# Designing a nanobody against a Rap1a immunity protein

The nanobody covers a patch of helices and loops where methionines and other nonpolar side chains lie among lysines. This surface belongs to a Rap1a immunity protein domain-containing protein from Sphingomonadaceae, and the sequence may be just one domain of it. Every structure and binding outcome here comes from computation rather than experiment.

Target sequence: MKVRYIVTIAVFCSASAASASMNAQLFYAKAVALEKKGMGAMLSKDLKPVMNEMKASGAAVKAENEAAKKLGSPLYCPPAKSGSMNSKQLLALFGAIPESRRKTINVQTAWKEILVKKFPC

Starting nanobody: EVQLAESGGGLVEPGGSLRLSCAASGRSISGANLGWGRQAPGKQRELVATIDPYGDTAYVDSVKGRFTISRDNAKNTVYLQMNSLKPEDTAVYYCNAVYFDDDFVLTESWGQGTQVTVSS

This is the structural model for those sequences.
Amino acid sequence: MKVRYIVTIAVFCSASAASASMNAQLFYAKAVALEKKGMGAMLSKDLKPVMNEMKASGAAVKAENEAAKKLGSPLYCPPAKSGSMNSKQLLALFGAIPESRRKTINVQTAWKEILVKKFPC
Amino acid sequence: EVQLAESGGGLVEPGGSLRLSCAASGRSISGANLGWGRQAPGKQRELVATIDPYGDTAYVDSVKGRFTISRDNAKNTVYLQMNSLKPEDTAVYYCNAVYFDDDFVLTESWGQGTQVTVSS
Repeated sequence: MKVRYIVTIAVFCSASAASASMNAQLFYAKAVALEKKGMGAMLSKDLKPVMNEMKASGAAVKAENEAAKKLGSPLYCPPAKSGSMNSKQLLALFGAIPESRRKTINVQTAWKEILVKKFPC
Repeated sequence: EVQLAESGGGLVEPGGSLRLSCAASGRSISGANLGWGRQAPGKQRELVATIDPYGDTAYVDSVKGRFTISRDNAKNTVYLQMNSLKPEDTAVYYCNAVYFDDDFVLTESWGQGTQVTVSS
């Protein structure tokens, strides 16, 4: 077998592994539990997985919007200057999605819906 | 992205005090969650103190009552007052910022660190 075959498989597998996103209800439940710990949540073992999911989902939603902009139809239109957002504000945005909906979508989809609603074009 | 630069580390005797400073540039810290982490030799970096945009703080038990985090948004600076220092506090101390960037992507930044050595 040639080395080219192994490289092709590795690239394909890496791309597939990078696209997984946590269920939105699972994420919300973990984030609510962290919030109940107050500022002590910043020191919890669960903080890193929740932050990493939010980072990854945020980056993925940004990429979707950039692709949509290139096609002339951006999904959402944020202001030029970003505002602040704390954990309470973040949880309120996820909490506004009905629980039955959160159970059926991932964090990436939930975040996209949040930004589309928050920053209509 | 925010750039963070720590200062104020040094050598101190057990029971002594140090005040660390972290100057931020490139972005206002007023909307960020800020913190201090430390990394002792052979260990993973751990957060020891945090402060949110509203001034609410949290500490690990090992520093509670001895360390005080504060922020001065006007100076774009975060501080760590460290009192009653112990040899166990010996580590490189790193400033931390967590914020949403202009594309609403959650972003985490760390400084280069400042050495704190508590001699004993």

Numbering runs sequentially along each chain rather than following an antibody scheme. The binder's CDR2 loop rests on target Met39 and Met42, while CDR3 stretches from target Met51 to Phe119. Every swap is in the binder, and each mutant is built on and compared with the current lead, initially the starting nanobody.

## Thr50 to Ile, Phe100 to Trp

What happens when a CDR2 threonine turns nonpolar and a CDR3 ring grows?

Predicted affinity rises, and both swaps are kept. Ile50 touches target Met39 and Met42 as threonine did, with chemistry better matched to methionine. Trp100 retains phenylalanine's contacts with target Met85, Leu90 and Trp111, reaches Met54, and hydrogen-bonds to the Met85 backbone, which a phenyl ring cannot do. Either swap could drive the gain.

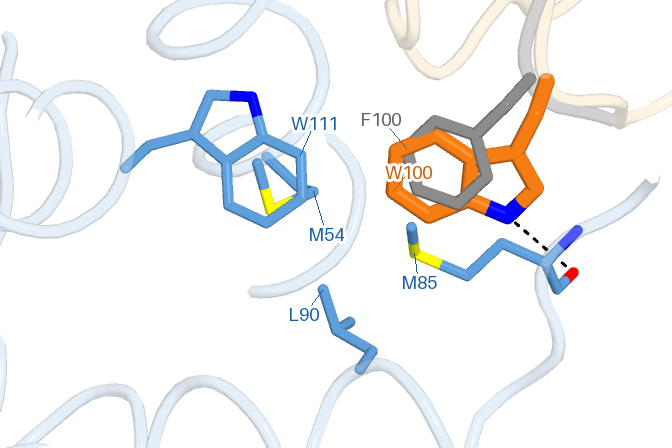
Phe100 to Trp beside target Met54, Met85, Leu90 and Trp111, with the old side chain gray, the new one orange and target residues blue. The close-ups each come from a single predicted structure, whose polar contacts are dashed; a bond that most other predictions lack is treated as absent in the text.

## Trp100 to Glu, Asp102 to Ser, Phe104 to Val

How does CDR3 fare with these three replacements?

The mutant is predicted to bind far more weakly, and no reliable pose emerges. Glutamate would bring charge into the nonpolar site of Trp100, while valine would cover less of the target's Pro78, Met85 and Phe119 than Phe104 does. Both are plausible causes, whereas Asp102 has little contact to lose.

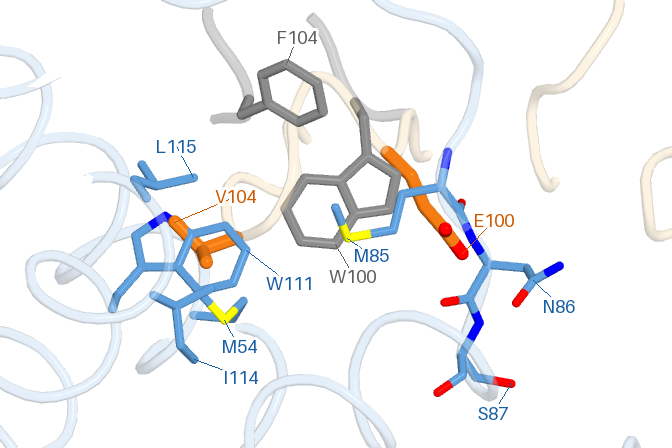
Phe104 to Val and Trp100 to Glu, laid onto the earlier pose near target Met54, Met85, Trp111 and Leu115.

## Asp52 to Asn, Pro53 to Val, Val105 to Ala

What follows from two CDR2 swaps and a shorter side chain in CDR3?

The modelled interaction gets stronger, so all three enter the current lead. Asn52 stays against target Met39, now without a charge, and position 53 still has no consistent partner. Ala105 keeps target Gly58 and Lys62 but leaves Ala59. Its small size may let the loop settle: binder Asp101 and Asp103 gain salt bridges to target Lys62 and Lys69 respectively, and the Phe104 backbone hydrogen-bonds to target Trp111.

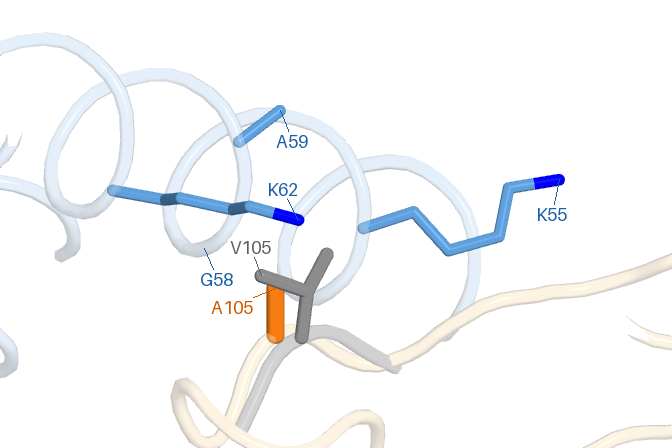
Val105 to Ala beside target Lys55, Gly58, Ala59 and Lys62.

## Trp100 to Ile, Asp102 to Tyr, Ala105 to Thr

What is the effect of moving a ring two places along CDR3 and adding a branch at 105?

Predicted affinity falls steeply, and the mutant cannot be placed with confidence. Isoleucine is nonpolar but lacks tryptophan's broad face and its hydrogen bond to target Met85. Threonine may also crowd target Gly58, and Tyr102 adds bulk near Ser82. Without a dependable structure, these remain inferences.

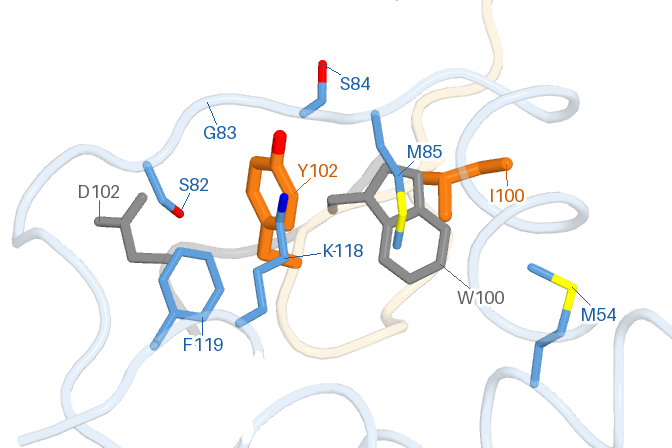
Trp100 to Ile and Asp102 to Tyr near target Met54, Ser82, Met85 and Phe119.

## Thr57 to Lys, Phe104 to Tyr, Thr107 to Ile

How does the complex respond to a hydroxyl on the ring at 104 and the replacement of two threonines?

The trio is predicted to stabilize the complex and is carried forward. Tyr104 preserves the ring's contacts with target Pro78, Ser82, Met85, Leu115 and Phe119, adds Gly83, and hydrogen-bonds to the Ser82 backbone. It is the likeliest contributor, since position 57 only grazes target Met39 and position 107 has no lasting contact, before or after.

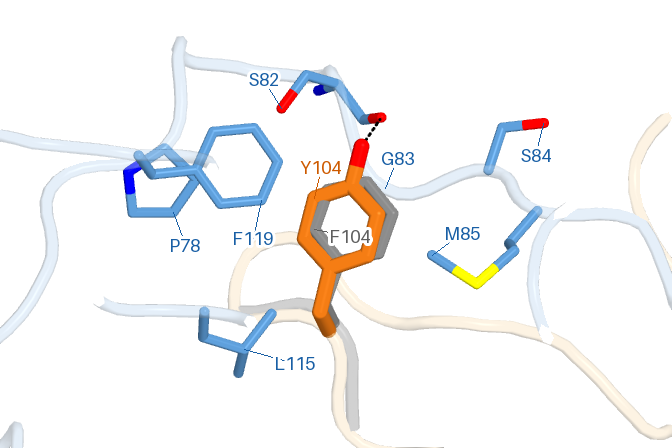
Phe104 to Tyr among target Pro78, Ser82, Gly83, Met85, Leu115 and Phe119.

## Asp56 to Leu, Asp101 to Tyr, Asp103 to Tyr

What happens when three aspartates give way to larger, neutral residues?

This is expected to be a much weaker binder, with no trustworthy pose. Asp56 lies against target Met39, but the probable cost is in CDR3. Tyrosines cannot reproduce the salt bridges from Asp101 to target Lys62 or from Asp103 to Lys62 and Lys69. Relieving the repulsion between Asp103 and target Glu66 apparently does not compensate.

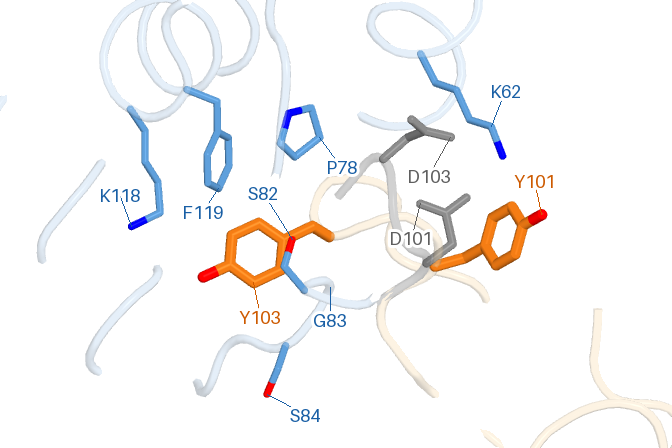
Asp103 to Tyr and Asp101 to Tyr, laid onto the earlier pose near target Lys62, Pro78, Ser82 and Phe119.

## Asp101 to Tyr, Asp102 to Asn, Ala105 to Pro

How does CDR3 behave with two fewer acids and a proline?

The modelled interaction gets much weaker, and the binder shifts. Asn102 trades contact with target Lys81 for hydrogen bonds to Lys118 and the backbone from Ser82 to Ser84. However, Tyr101 loses the bridge to target Lys62, Pro105 moves from that lysine toward Met54, and Trp100 leaves target Trp111. The new hydrogen bonds seem not to repay those losses.

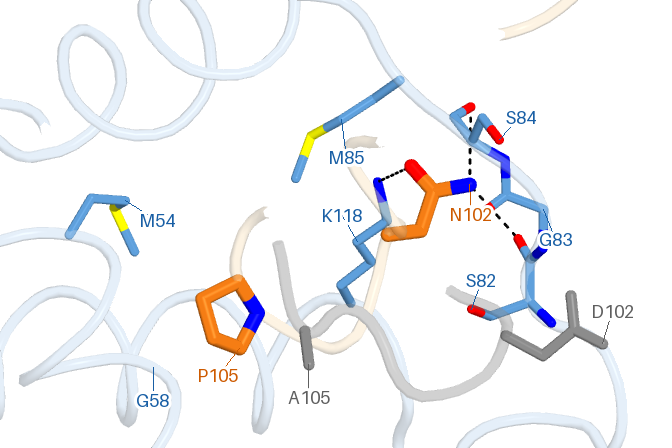
Asp102 to Asn and Ala105 to Pro near target Met54, Gly58, Ser82 and Lys118, with the old binder laid onto the new pose.

## Asp101 to Glu, Asp103 to Tyr, Tyr104 to Phe

What comes of lengthening one CDR3 acid and making another aromatic, beside a restored phenylalanine?

The swaps are predicted to destabilize the complex severely. In a shifted pose, Glu101 finds no regular partner, and Tyr103 abandons the target's Lys62 and Lys69 for the area around Met85 and Phe119. Phe104 moves from that area toward target Lys62 and Tyr76. The rings roughly trade places, and the salt bridges from 101 and 103 disappear.

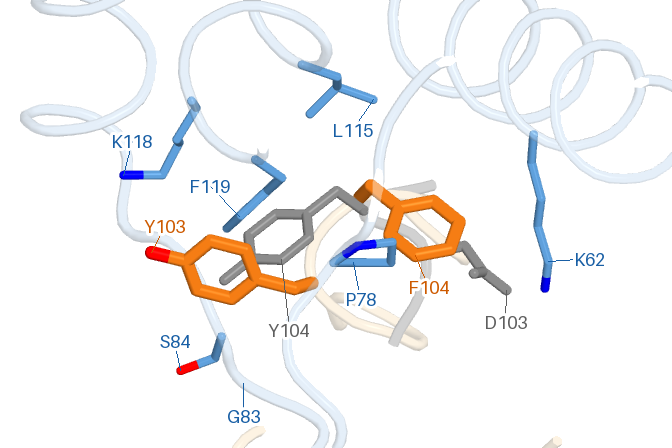
Tyr104 to Phe and Asp103 to Tyr near target Lys62, Pro78, Leu115 and Phe119.

## Ala58 to Pro, Trp100 to Asp

What do a proline in CDR2 and an extra acid in CDR3 do?

Predicted affinity drops sharply, leaving the binding pose uncertain. Aspartate would put a short, charged group where tryptophan meets target Met54, Met85, Leu90 and Trp111, and burying charge there should be costly. Proline could also distort the backbone where Ala58 touches target Met39.

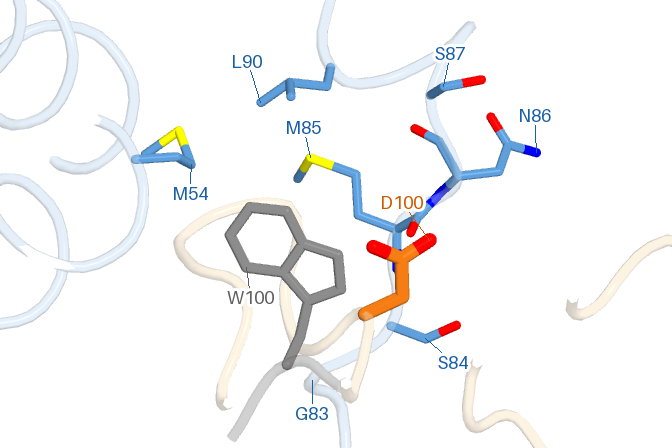
Trp100 to Asp, laid onto the earlier pose near target Met54, Met85 and Leu90.

## Ala58 to Asn, Tyr104 to Phe, Leu106 to Val

How does an amide in CDR2 combine with two trimmed CDR3 side chains?

The mutant is expected to be a far weaker binder. Asn58 adds a hydrogen bond to the target's Met39 backbone and contact with Met42. But Phe104 loses target Pro78, Gly83, Leu115 and the bond to Ser82, while Val106 keeps Met54 and Lys55 without reaching Met51. Thinner CDR3 packing probably outweighs the CDR2 additions.

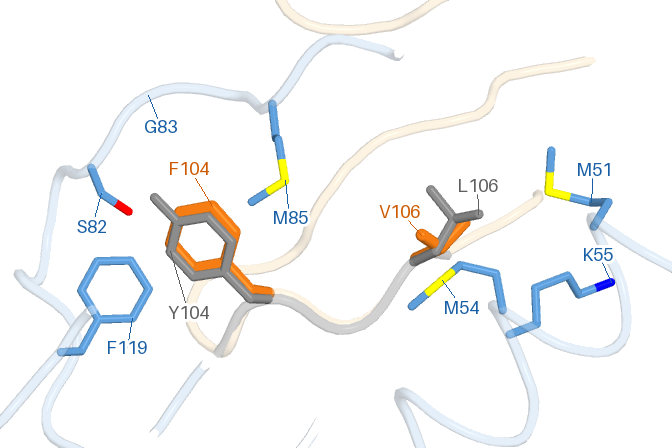
Tyr104 to Phe and Leu106 to Val near target Met51, Met54, Ser82 and Phe119.

## Tyr59 to Leu, Asp101 to Glu, Leu106 to Phe

What results when these swaps in CDR2 and CDR3 leave the net charge unchanged?

The complex is predicted to be greatly destabilized. The binder moves, and none of the new residues holds on to the target. Tyr59 only brushes target Met42, but the swaps also cost Asp101's bridge to Lys62 and Leu106's contacts with Met51, Met54 and Lys55. Glutamate again fails to form the bridge, suggesting that length matters alongside charge.

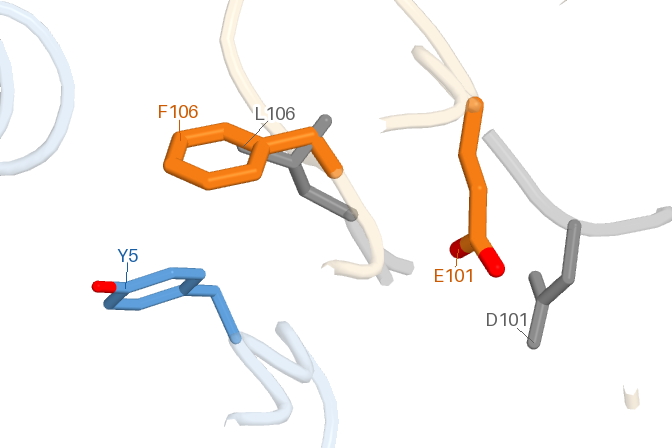
Leu106 to Phe and Asp101 to Glu with target Tyr5, the old binder laid onto the new pose.

## Asp56 to Phe, Ala105 to Val

What happens when a ring enters CDR2 and valine returns to CDR3?

Predicted affinity falls. Phe56 makes less contact with target Met39 than aspartate does. Val105 regains target Ala59, but Asp101 loses its bridge to Lys62 and Trp100 loses Ser84 and Trp111. That bridge appeared when alanine arrived, so valine may prop the loop away from the helix.

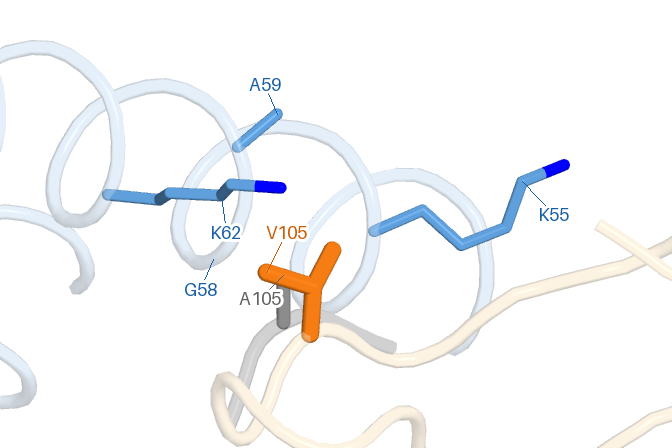
Ala105 to Val beside target Lys55, Gly58, Ala59 and Lys62.

## Asp56 to Asn, Tyr104 to Trp, Leu106 to Tyr

How do two bulkier CDR3 residues fare alongside a neutral position 56?

The mutant is predicted to bind more weakly. Asn56 still touches target Met39, and Tyr106 keeps leucine's partners. Trp104 retains most of tyrosine's contacts and takes up target Ser84, which Trp100 loses. It also gives up the hydrogen bond to target Ser82, a possible reason for the decline.

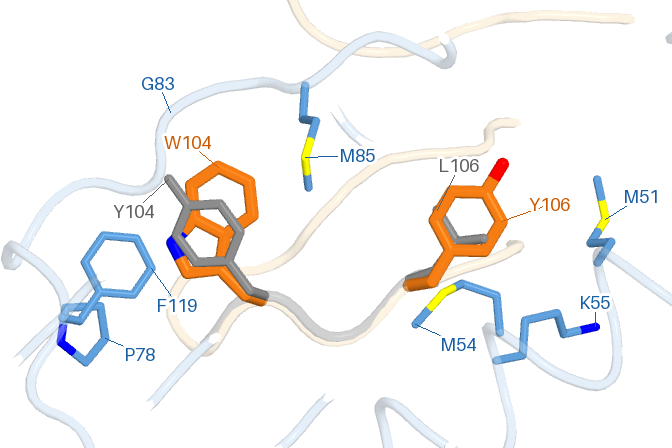
Tyr104 to Trp and Leu106 to Tyr near target Met51, Met54, Pro78, Met85 and Phe119.

## Arg27 to His, Asp56 to Leu, Leu106 to Phe

What does one swap in each CDR do?

The modelled interaction gets weaker. His27 loses arginine's faint contact with target Gly83, Leu56 hardly meets Met39, and the unchanged Ala105 lifts off target Gly58. Phe106 here keeps target Met51, Met54 and Lys55, so a ring can fit. These small differences do not clearly explain the result.

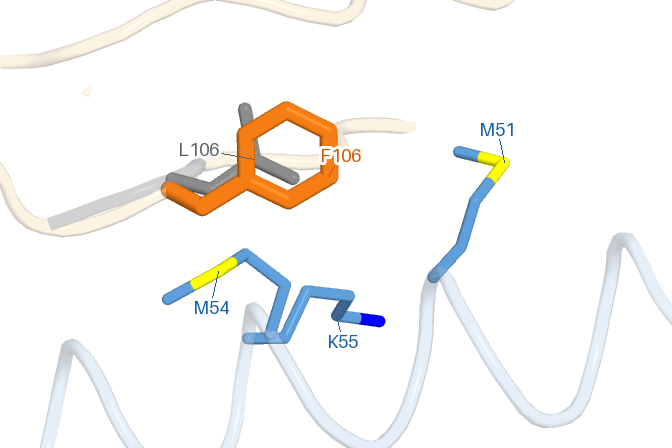
Leu106 to Phe against target Met51, Met54 and Lys55.

## Ile50 to Phe, Asp102 to Glu, Tyr104 to Ile

What follows when CDR2 gains a ring, CDR3 loses one, and an acid lengthens?

This is expected to be a weaker binder. Phe50 keeps target Met39 and Met42, though binder Asn52 loses Met39, and Glu102 leaves target Lys81. Ile104 touches the target's nonpolar Pro78, Trp111, Leu115 and Phe119 but misses Ser82, Gly83 and Met85. It appears to satisfy only part of tyrosine's site.

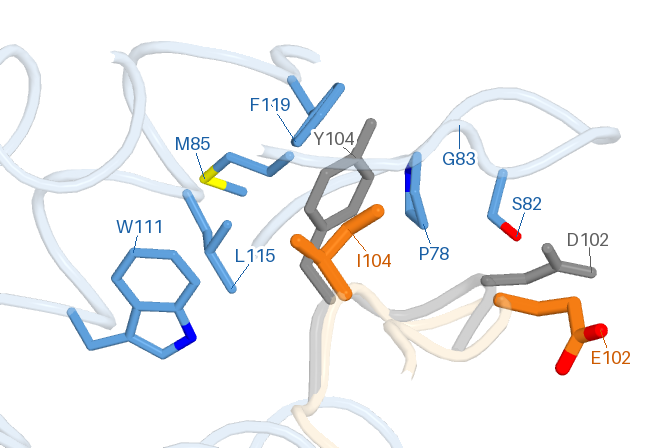
Tyr104 to Ile and Asp102 to Glu near target Pro78, Ser82, Met85, Leu115 and Phe119.

## Asp56 to Ser, Asp101 to Pro

How does the binder respond to losing an acid from both CDR2 and CDR3?

It is predicted to bind much more weakly, in an altered pose. Ser56 scarcely reaches target Met39, and Pro101 cannot pair with Lys62. Neighboring Trp100 slides from target Met54 and Ser84 toward Asn86 and Ser87. Lost charge and a constrained backbone could both unseat the loop.

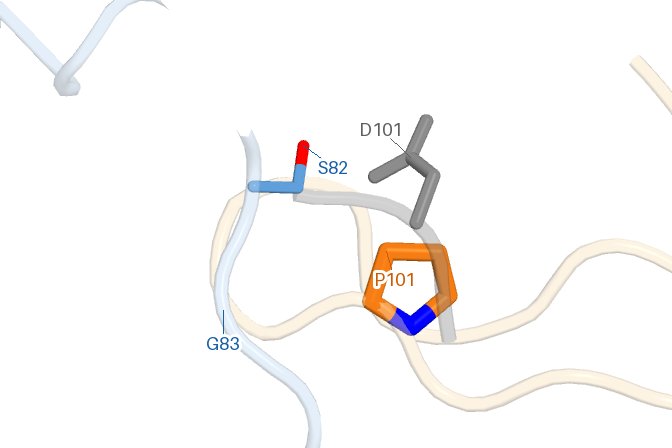
Asp101 to Pro near target Ser82 and Gly83, with the old binder laid onto the new pose.

## Asp102 to Asn, Tyr104 to Ser, Leu106 to Phe

What happens with an amide, a small hydroxyl side chain and a ring spaced along CDR3?

Predicted affinity falls a long way. Ser104 keeps the backbone hydrogen bond to target Trp111 but packs only against Leu115, so a hydroxyl seems insufficient without the ring. Asn102 merely skims the target, and Asp103 loses its bridge to target Lys69. Phe106 preserves leucine's contacts, making it a less likely cause.

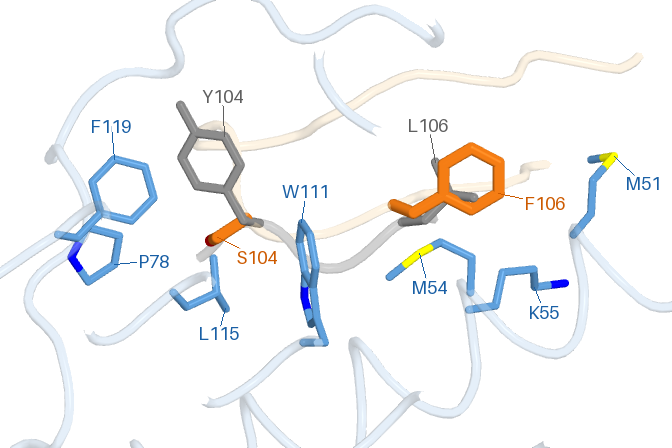
Tyr104 to Ser and Leu106 to Phe near target Met51, Met54, Pro78, Leu115 and Phe119.

## Ile50 to Val, Ala58 to Trp, Trp100 to His

What is the effect of reshaping the CDR2 contacts while putting histidine in CDR3?

The modelled interaction becomes far weaker, and the pose changes. Val50 keeps target Met39 and Met42, and Trp58 touches both where alanine meets only Met39. The smaller, more polar His100 just grazes target Met85, probably leaving tryptophan's site underfilled. Asp103 also loses target Lys69, and Tyr104 loses Pro78.

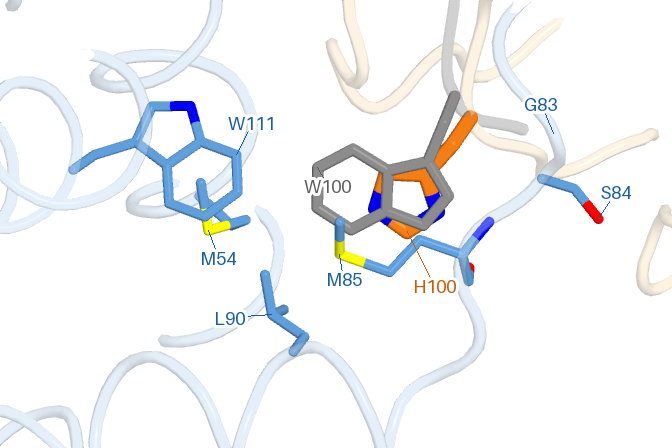
Trp100 to His near target Met54, Met85, Leu90 and Trp111.

## The final design

The best design overall carries Thr50 to Ile, Asp52 to Asn, Pro53 to Val, Thr57 to Lys, Phe100 to Trp, Phe104 to Tyr, Val105 to Ala and Thr107 to Ile. It is predicted to bind far more tightly than the starting nanobody, with a confidently modelled interface.

Final nanobody: EVQLAESGGGLVEPGGSLRLSCAASGRSISGANLGWGRQAPGKQRELVAIINVYGDKAYVDSVKGRFTISRDNAKNTVYLQMNSLKPEDTAVYYCNAVYWDDDYALIESWGQGTQVTVSS

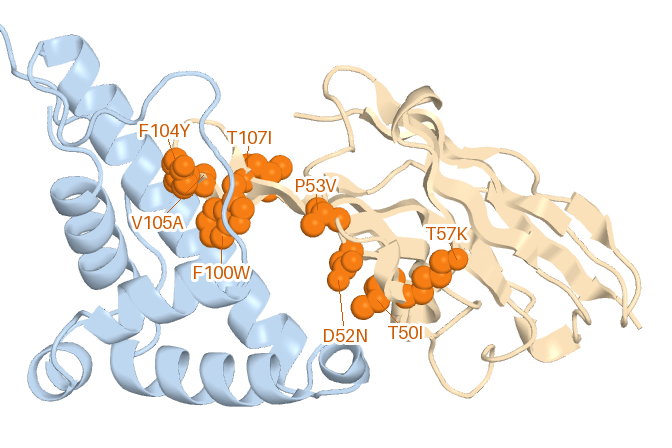
The whole final complex, with the target pale blue, the binder pale orange and side chains that differ from the start as orange spheres.

## What this target wants from a binder

No swap is tested alone, so each preference is an inference. The predictions favor two aromatic anchors in CDR3: Trp100 against target Met54, Met85, Leu90 and Trp111, and Tyr104 against Pro78, Leu115 and Phe119. Each combines broad packing with a hydrogen bond to the target backbone.

Around them, the models favor short acids at binder positions 101 and 103 for target Lys62 and Lys69, a small Ala105 over target Gly58, and Leu106 along target Met51, Met54 and Lys55. Binder Glu108, never varied, pairs with that last lysine. In CDR2, a nonpolar Ile50 suits target Met39 and Met42.

The predictions argue against charged or small residues at 100, losing the ring at 104, replacing Asp101 or Asp103, and enlarging Ala105. Extra bulk or contacts elsewhere bring no predicted gain when these CDR3 positions are disturbed.